Target, an ADP-ribosylation factor: MFKAIYDFFFNYFKLFTGRDSRLLMLGLDGAGKTTLLYRLKIGEEISTVPTIGFNVESIKYKNVMMTVWDIGGQTKIRDLWKHYFYNTNGLVFLIDSNDRERLGEVKETMDYLRTHEELKKVPFLIMANKQDIKGCLSLEEIIEALELQNCKERKWYVQKLCAINGEGAYEGLEWLSKNM

Starting binder, a 68-residue minibinder: QPPKPLNITPAEARRMYDAFARLMASGMPFTEAEKRAFLQEVREIAEGHGQPETADHVRRDFYAALRQ

Predicted starting complex, target first:
Amino acid sequence: MFKAIYDFFFNYFKLFTGRDSRLLMLGLDGAGKTTLLYRLKIGEEISTVPTIGFNVESIKYKNVMMTVWDIGGQTKIRDLWKHYFYNTNGLVFLIDSNDRERLGEVKETMDYLRTHEELKKVPFLIMANKQDIKGCLSLEEIIEALELQNCKERKWYVQKLCAINGEGAYEGLEWLSKNM
Amino acid sequence: QPPKPLNITPAEARRMYDAFARLMASGMPFTEAEKRAFLQEVREIAEGHGQPETADHVRRDFYAALRQ
Repeated sequence: MFKAIYDFFFNYFKLFTGRDSRLLMLGLDGAGKTTLLYRLKIGEEISTVPTIGFNVESIKYKNVMMTVWDIGGQTKIRDLWKHYFYNTNGLVFLIDSNDRERLGEVKETMDYLRTHEELKKVPFLIMANKQDIKGCLSLEEIIEALELQNCKERKWYVQKLCAINGEGAYEGLEWLSKNM
Repeated sequence: QPPKPLNITPAEARRMYDAFARLMASGMPFTEAEKRAFLQEVREIAEGHGQPETADHVRRDFYAALRQ
């Protein structure tokens, strides 16, 4: 049932938009999703639903519709997340490189995403945001903490990002577009 | 006849996607009001592009998908 409804919607979404690729942007609250959105936006910003629940925003980047979802809040609502996984061609996951305290939560979230059937074979772009802060997590520390060295089921890449000035954003998205 | 491409604006795409996300977040089974709210948003977009028959195709295929 869910698959049929999602297939229906995204077939029409492609027809209406003329786009053939869809990205999902995730990350804990405070990781920099909204800031990155502003840097990638070439037009309008729409008003968002408050971040206490979940937010869904859409932007155009080249021929790709990006859906932004804030995965903060209560983990027991994970069944609602899966409604956005269907027909996703690539996943962007933002990490606050200066937030060592929540690295365990990041790991748990990544493990859930890695094992979800609807994200099978979907390439993961991990954007290590806030790399300009002294003492932040190195890319190697992130790779080790998330056990990405063991991730053989999909293509993945860790991109250094400064969402405030946009450094790394287009390079990461270019990698993702080539691997979808 | 198959529906034609519409080339909706980014703002229209966000409205369409948000309407679907709200529908799915309400949980199954959907009420008639919830289904109509989603379909009305799609209809307004299609009619704004001069293609009301596309909205009819969407409605038909939506209910067919629900029966799966």

The site centers on the target's greasy N-terminal helical stretch, including Ile5, Tyr6, Phe8, Phe9, Tyr12, Phe13 and Phe16, and extends to its His83 and Tyr84. The binder meets it with three helices and an N-terminal loop. Structures and binding effects alike are computed rather than measured, and may be mistaken.

Each step mutates the template, the best design so far, and is compared with it. Mutated residues belong to the binder, and their contact partners to the target.

Step 1 combines p.Tyr17Met and p.Ala21Ile in helix 1. Tyr17 lies against Phe9, Phe10, Phe13, Val56 and Tyr84 and hydrogen-bonds to Arg22, while Ala21 touches Tyr84. The predicted change in binding is a large increase. Met17 keeps the aromatic partners, and Ile21 adds Ile52 and His83. A flexible chain and a larger hydrophobe may fill this surface better, though their shares cannot be separated. Both enter the template.

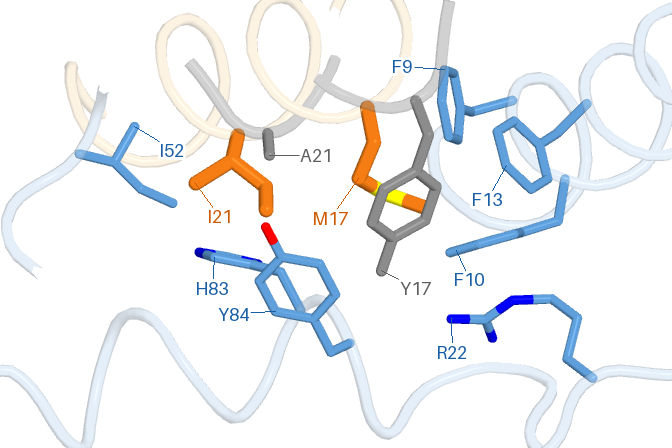
p.Tyr17Met and p.Ala21Ile near target Phe9, Phe10, Phe13, Ile52, His83 and Tyr84, with old side chains gray, new ones orange and target residues blue. The close-ups each come from a single predicted structure, whose polar contacts are dashed; only those that persist from model to model count as bonds in the text.

Step 2 pairs p.Met17Ala with p.Asp61Glu. Met17 sits in the aromatic cluster, and Asp61, in helix 3, touches Phe8 and hydrogen-bonds to Tyr12. The computed call is that binding is sharply down. The variant cannot be placed reliably on the target. Lost packing, a displaced carboxylate or both could be responsible.

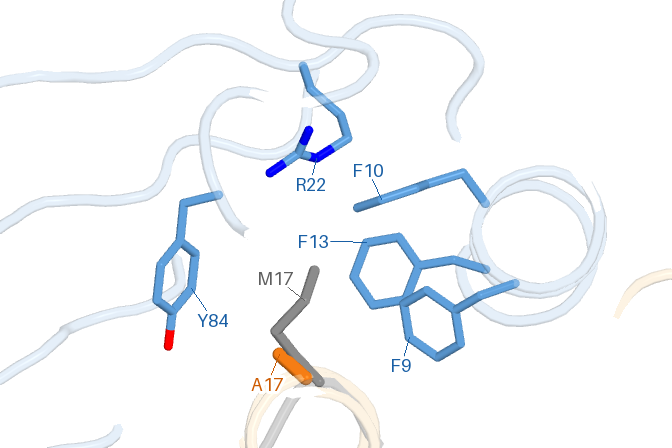
p.Met17Ala, overlaid on the earlier pose, near target Phe9, Phe10, Phe13 and Tyr84.

Step 3 is p.Met24Val, at a helix 1 position touching Phe2, Ile5, Tyr6 and His83. Predicted affinity stands below the template's. Val24 retains only Tyr6 and His83, and binder Met28 loses Ile5. The short, branched side chain probably cannot span the patch.

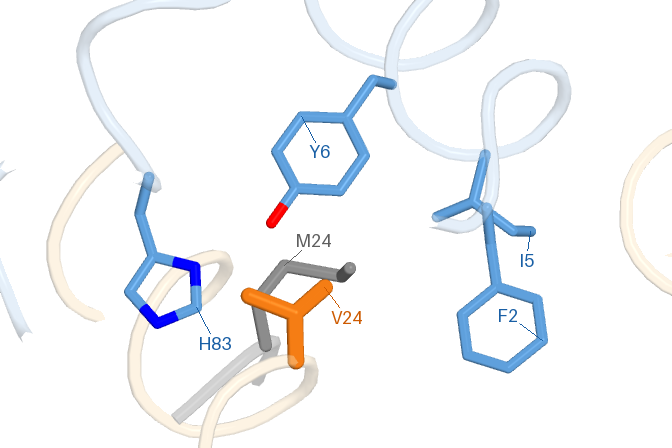
p.Met24Val among target Phe2, Ile5, Tyr6 and His83.

Step 4 applies p.Lys4Arg and p.Met17Ala. Loop residue Lys4 grazes Leu15, while Met17 contacts Phe9, Phe10, Phe13 and Tyr84. The modelled effect on binding is strongly unfavorable. Arg4 stays peripheral, but Ala17 trades all its aromatic partners for Val56, and neighboring contacts shift. Stripping position 17 is the likelier cause, consistent with step 2, although it is never tested alone.

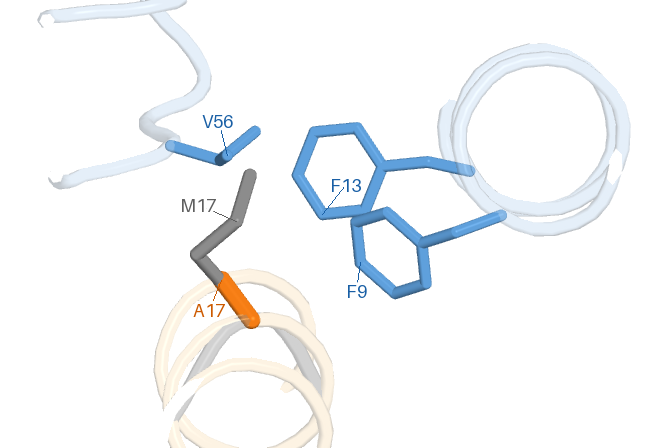
p.Met17Ala, with the old binder overlaid on the new pose, near target Phe9, Phe13 and Val56.

Step 5 is p.Ile45Arg in helix 2, where the isoleucine rests on Phe16. The predicted change in binding is a large decrease, and no dependable complex emerges. A long, charged side chain probably disrupts the nonpolar enclosure around that ring.

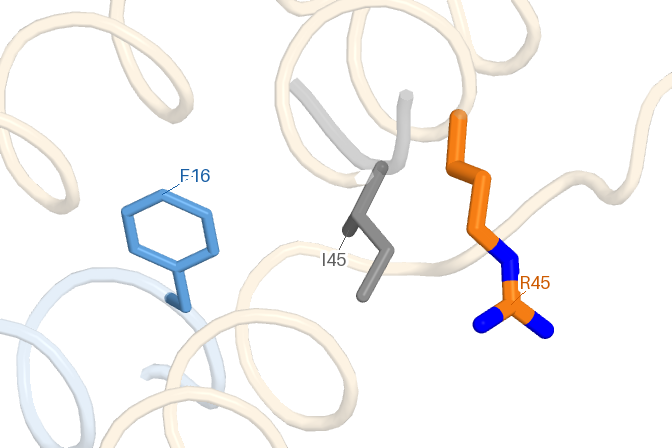
p.Ile45Arg, overlaid on the earlier pose, beside target Phe16.

Step 6 makes p.Arg22Ala and p.Ala25Phe in helix 1. Arg22 only brushes Thr51, and Ala25 is similarly marginal against Leu80. The call here is that predicted binding is down. Ala22 has no lasting partner, and Phe25 reaches Ile52. Elsewhere, binder Ile8 loses its hydrogen bond to Lys60 and binder Ile21 loses His83, so the added ring may come at the cost of a shifted fit.

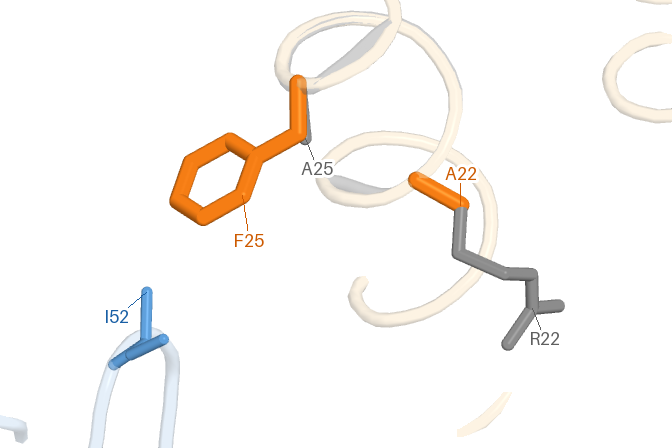
p.Ala25Phe and p.Arg22Ala, with the old binder overlaid on the new pose, near target Ile52.

Step 7 joins p.Met24Ile and p.Phe62Glu. Met24 spans Phe2, Ile5, Tyr6 and His83, and Phe62, in helix 3, meets Phe8. Expected affinity stands far below the template's, with the binder's placement left uncertain. Isoleucine shares valine's branching and limited reach, while glutamate puts charge against an aromatic ring. Either could contribute.

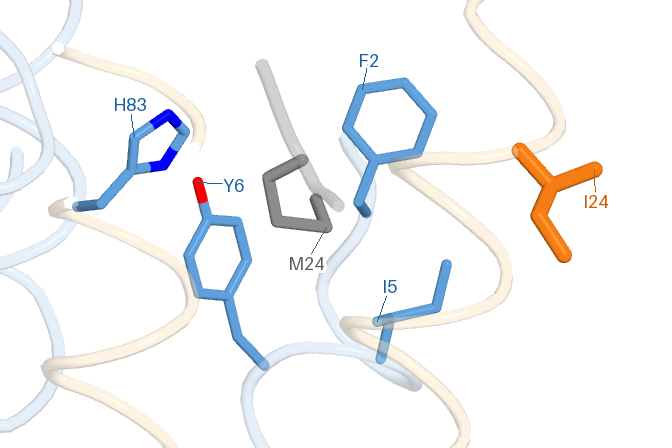
p.Met24Ile, overlaid on the earlier pose, among target Phe2, Ile5, Tyr6 and His83.

Step 8 is p.Arg14Ser in helix 1. Arg14 hydrogen-bonds to Ser47 and to the backbone of Val49 and Val56. The computed effect on binding is favorable. Ser14 touches Val49 and hydrogen-bonds to Ser58, though binder Ile21 loses Ile52. A shorter, uncharged polar group may be easier to accommodate here than arginine. The mutation joins the template.

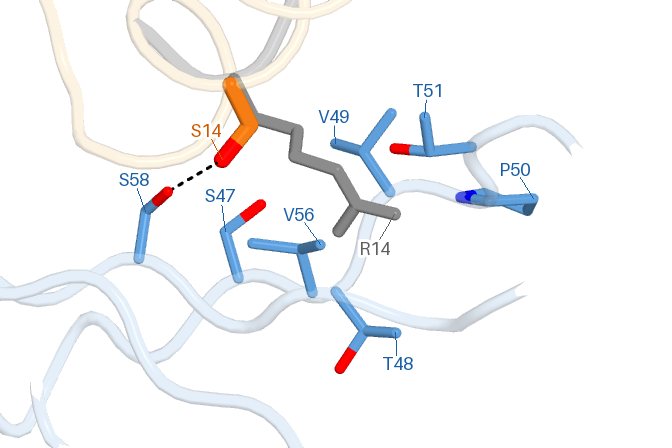
p.Arg14Ser near target Ser47, Val49, Val56 and Ser58.

Step 9 introduces p.Arg22Lys and p.Leu66Arg. Arg22 now skims Pro50, and Leu66, late in helix 3, contacts Ile5. The predicted change in binding is a steep decrease, leaving no trustworthy arrangement of the complex. Replacing a hydrophobic contact with charge seems more disruptive than exchanging basic residues at the rim, but neither is isolated.

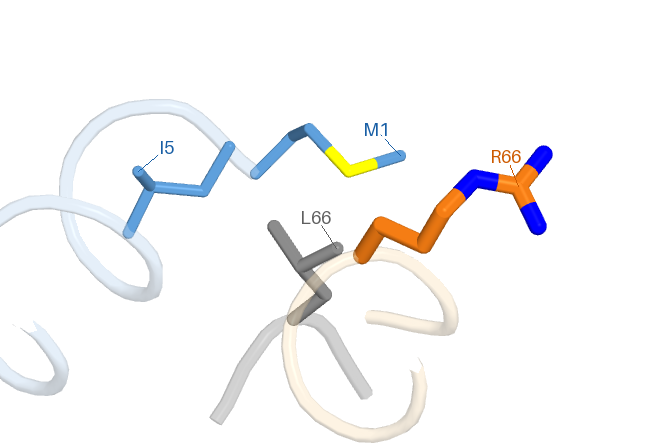
p.Leu66Arg near target Met1 and Ile5.

Step 10 is p.Leu6Met in the N-terminal loop. Leu6 leans on Phe16 and shares a backbone hydrogen bond with Leu15. The modelled call is that binding is about flat. Met6 preserves both interactions, as is plausible for a similarly sized hydrophobe. The template keeps leucine.

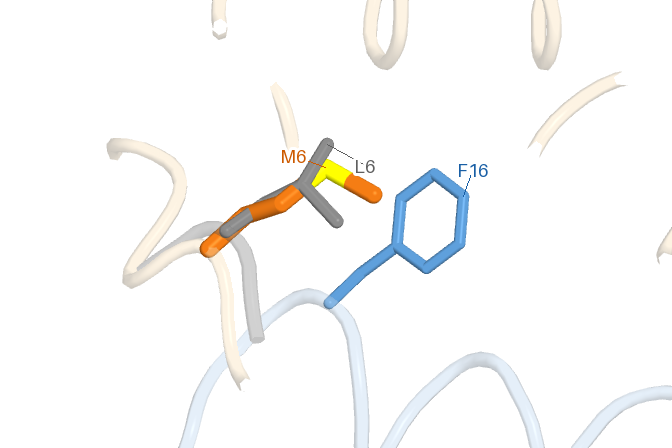
p.Leu6Met beside target Phe16.

Step 11 combines p.Leu6Met with p.Pro10Ser. Leu6 has the same partners as before, and Pro10, at the start of helix 1, touches Glu45 and Lys60. Predicted affinity stands above the template's. Ser10 hydrogen-bonds to Glu45 and the Lys60 backbone, and binder Ser14 switches to the Ser58 backbone. Met6 keeps Phe16 but loses the Leu15 bond. Since p.Leu6Met alone is neutral, the gain probably comes from serine, which offers donors that proline lacks. Both are carried forward.

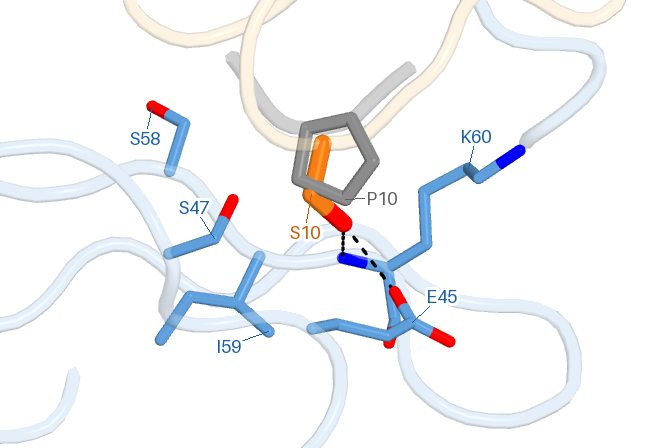
p.Pro10Ser near target Glu45, Ser58 and Lys60.

Step 12 is p.Phe20Tyr in helix 1, where the ring nestles against Ile5, Tyr6 and Phe9. The expected effect on binding is unfavorable. Tyr20 gains Phe10 and His83, including a hydrogen bond to the latter's backbone, but loses Ile5. The bond may not repay the cost of burying a hydroxyl and shifting the ring.

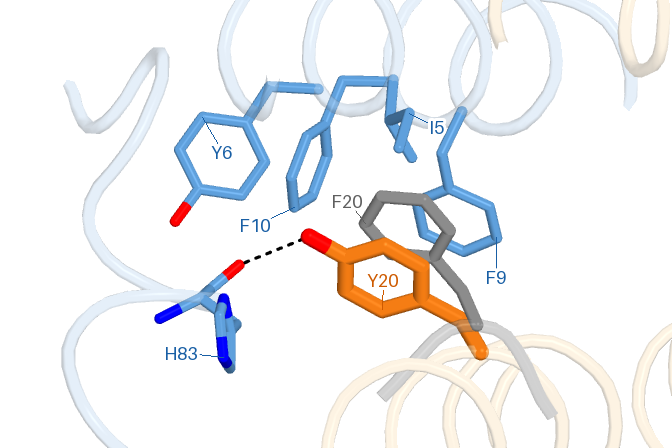
p.Phe20Tyr among target Ile5, Tyr6, Phe9, Phe10 and His83.

Step 13 couples p.Lys4Gln and p.Asp61Glu. Lys4 lies at the fringe of Leu15, and Asp61 touches Phe8 and hydrogen-bonds to Tyr12. The computed change in binding is a large decrease, with no convincing docked structure. Glu61 also appears in step 2, suggesting that its extra methylene spoils the fit at Tyr12, though it is never tried alone.

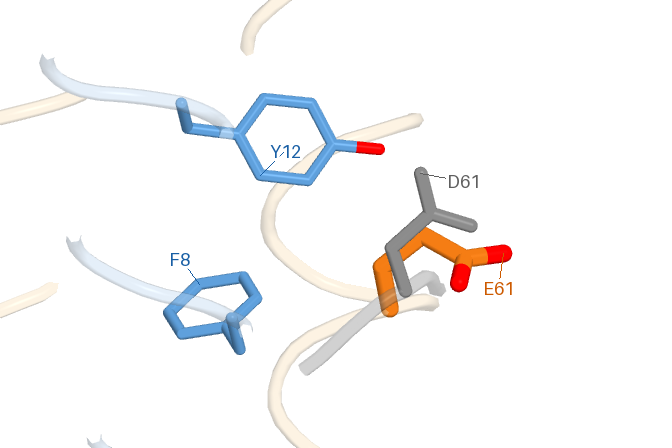
p.Asp61Glu near target Phe8 and Tyr12.

Step 14 makes p.Asp18Asn and p.Met28Leu. Asp18, in helix 1, touches Ile52, and Met28, in the following loop, contacts Phe2 and Ile5. The predicted call is that binding is far down. Asn18 moves to Val49 and hydrogen-bonds to Tyr84, while Leu28 keeps its partners and adds Met1. These contacts do not explain the drop.

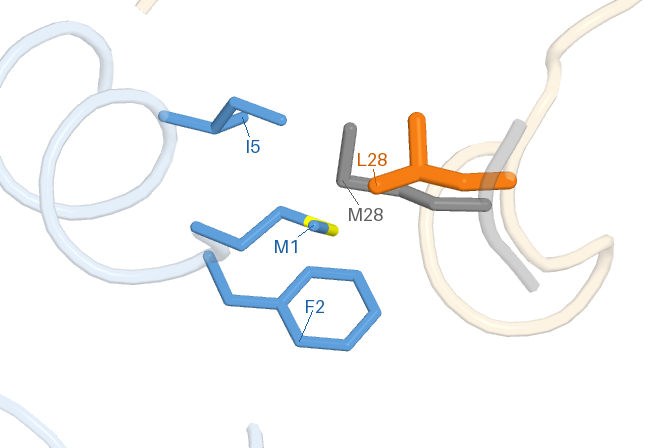
p.Met28Leu near target Met1, Phe2 and Ile5.

Step 15 applies p.Ser14His and p.Ala65Gly. Ser14 hydrogen-bonds to the Ser58 backbone, and Ala65, in helix 3, fits against Ala4, Ile5 and Phe8. Modelled affinity stands roughly level with the template's. His14 touches Ser47, Val49, Thr51 and Val56 and hydrogen-bonds to Ser58 and the Val49 backbone, while Gly65 retains only faint contact. A gain and a loss may cancel, or both may matter little. Neither mutation is kept.

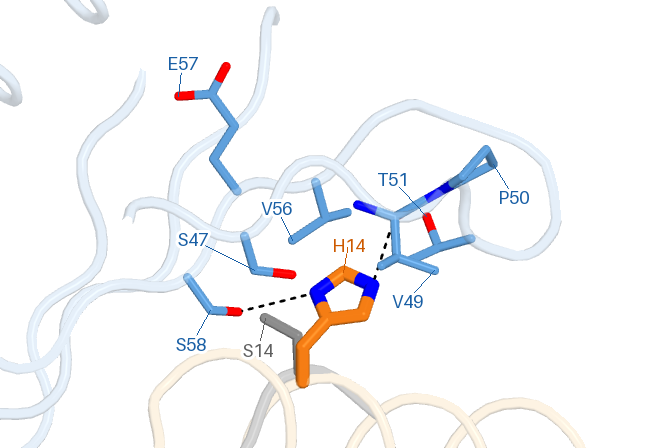
p.Ser14His near target Ser47, Val49, Thr51, Val56 and Ser58.

The best design comes from step 11 and carries p.Leu6Met, p.Pro10Ser, p.Arg14Ser, p.Tyr17Met and p.Ala21Ile. It is predicted to bind far better than the starting binder, through a confidently modelled interface.

Final sequence: QPPKPMNITSAEASRMMDAFIRLMASGMPFTEAEKRAFLQEVREIAEGHGQPETADHVRRDFYAALRQ

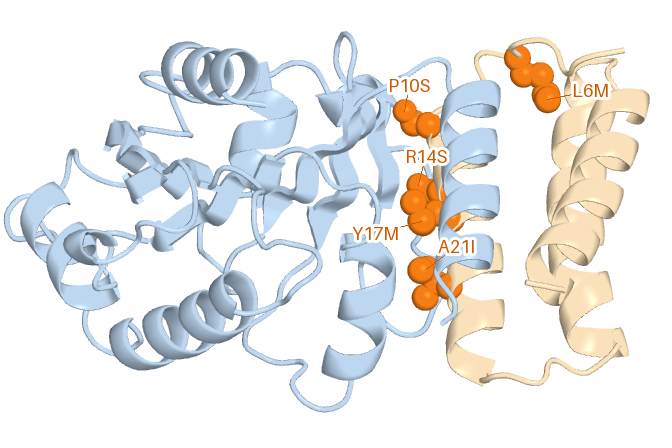
The final complex, with the target pale blue, the binder pale orange and side chains that differ from the start as orange spheres.

For this target, the predictions favor a continuous hydrophobic cradle around its N-terminal aromatic residues. On the binder, that means Met17 with Ile21 against the patch around target Phe13 and Tyr84, Phe20 against target Ile5 and Phe9, a long Met24 reaching target Ile5 and His83, and nonpolar Ile45 on target Phe16. At the edge, they favor serines at binder positions 10 and 14, hydrogen-bonding to target Glu45, Lys60 and Ser58. Binder position 6 accepts leucine or methionine.

The predictions disfavor valine at binder position 24, tyrosine at 20 and arginine at 45. On the weaker evidence of paired mutations, they also argue against alanine at 17, glutamate in place of Asp61, charge at 62 or 66, and changing Asp18 and Met28 together.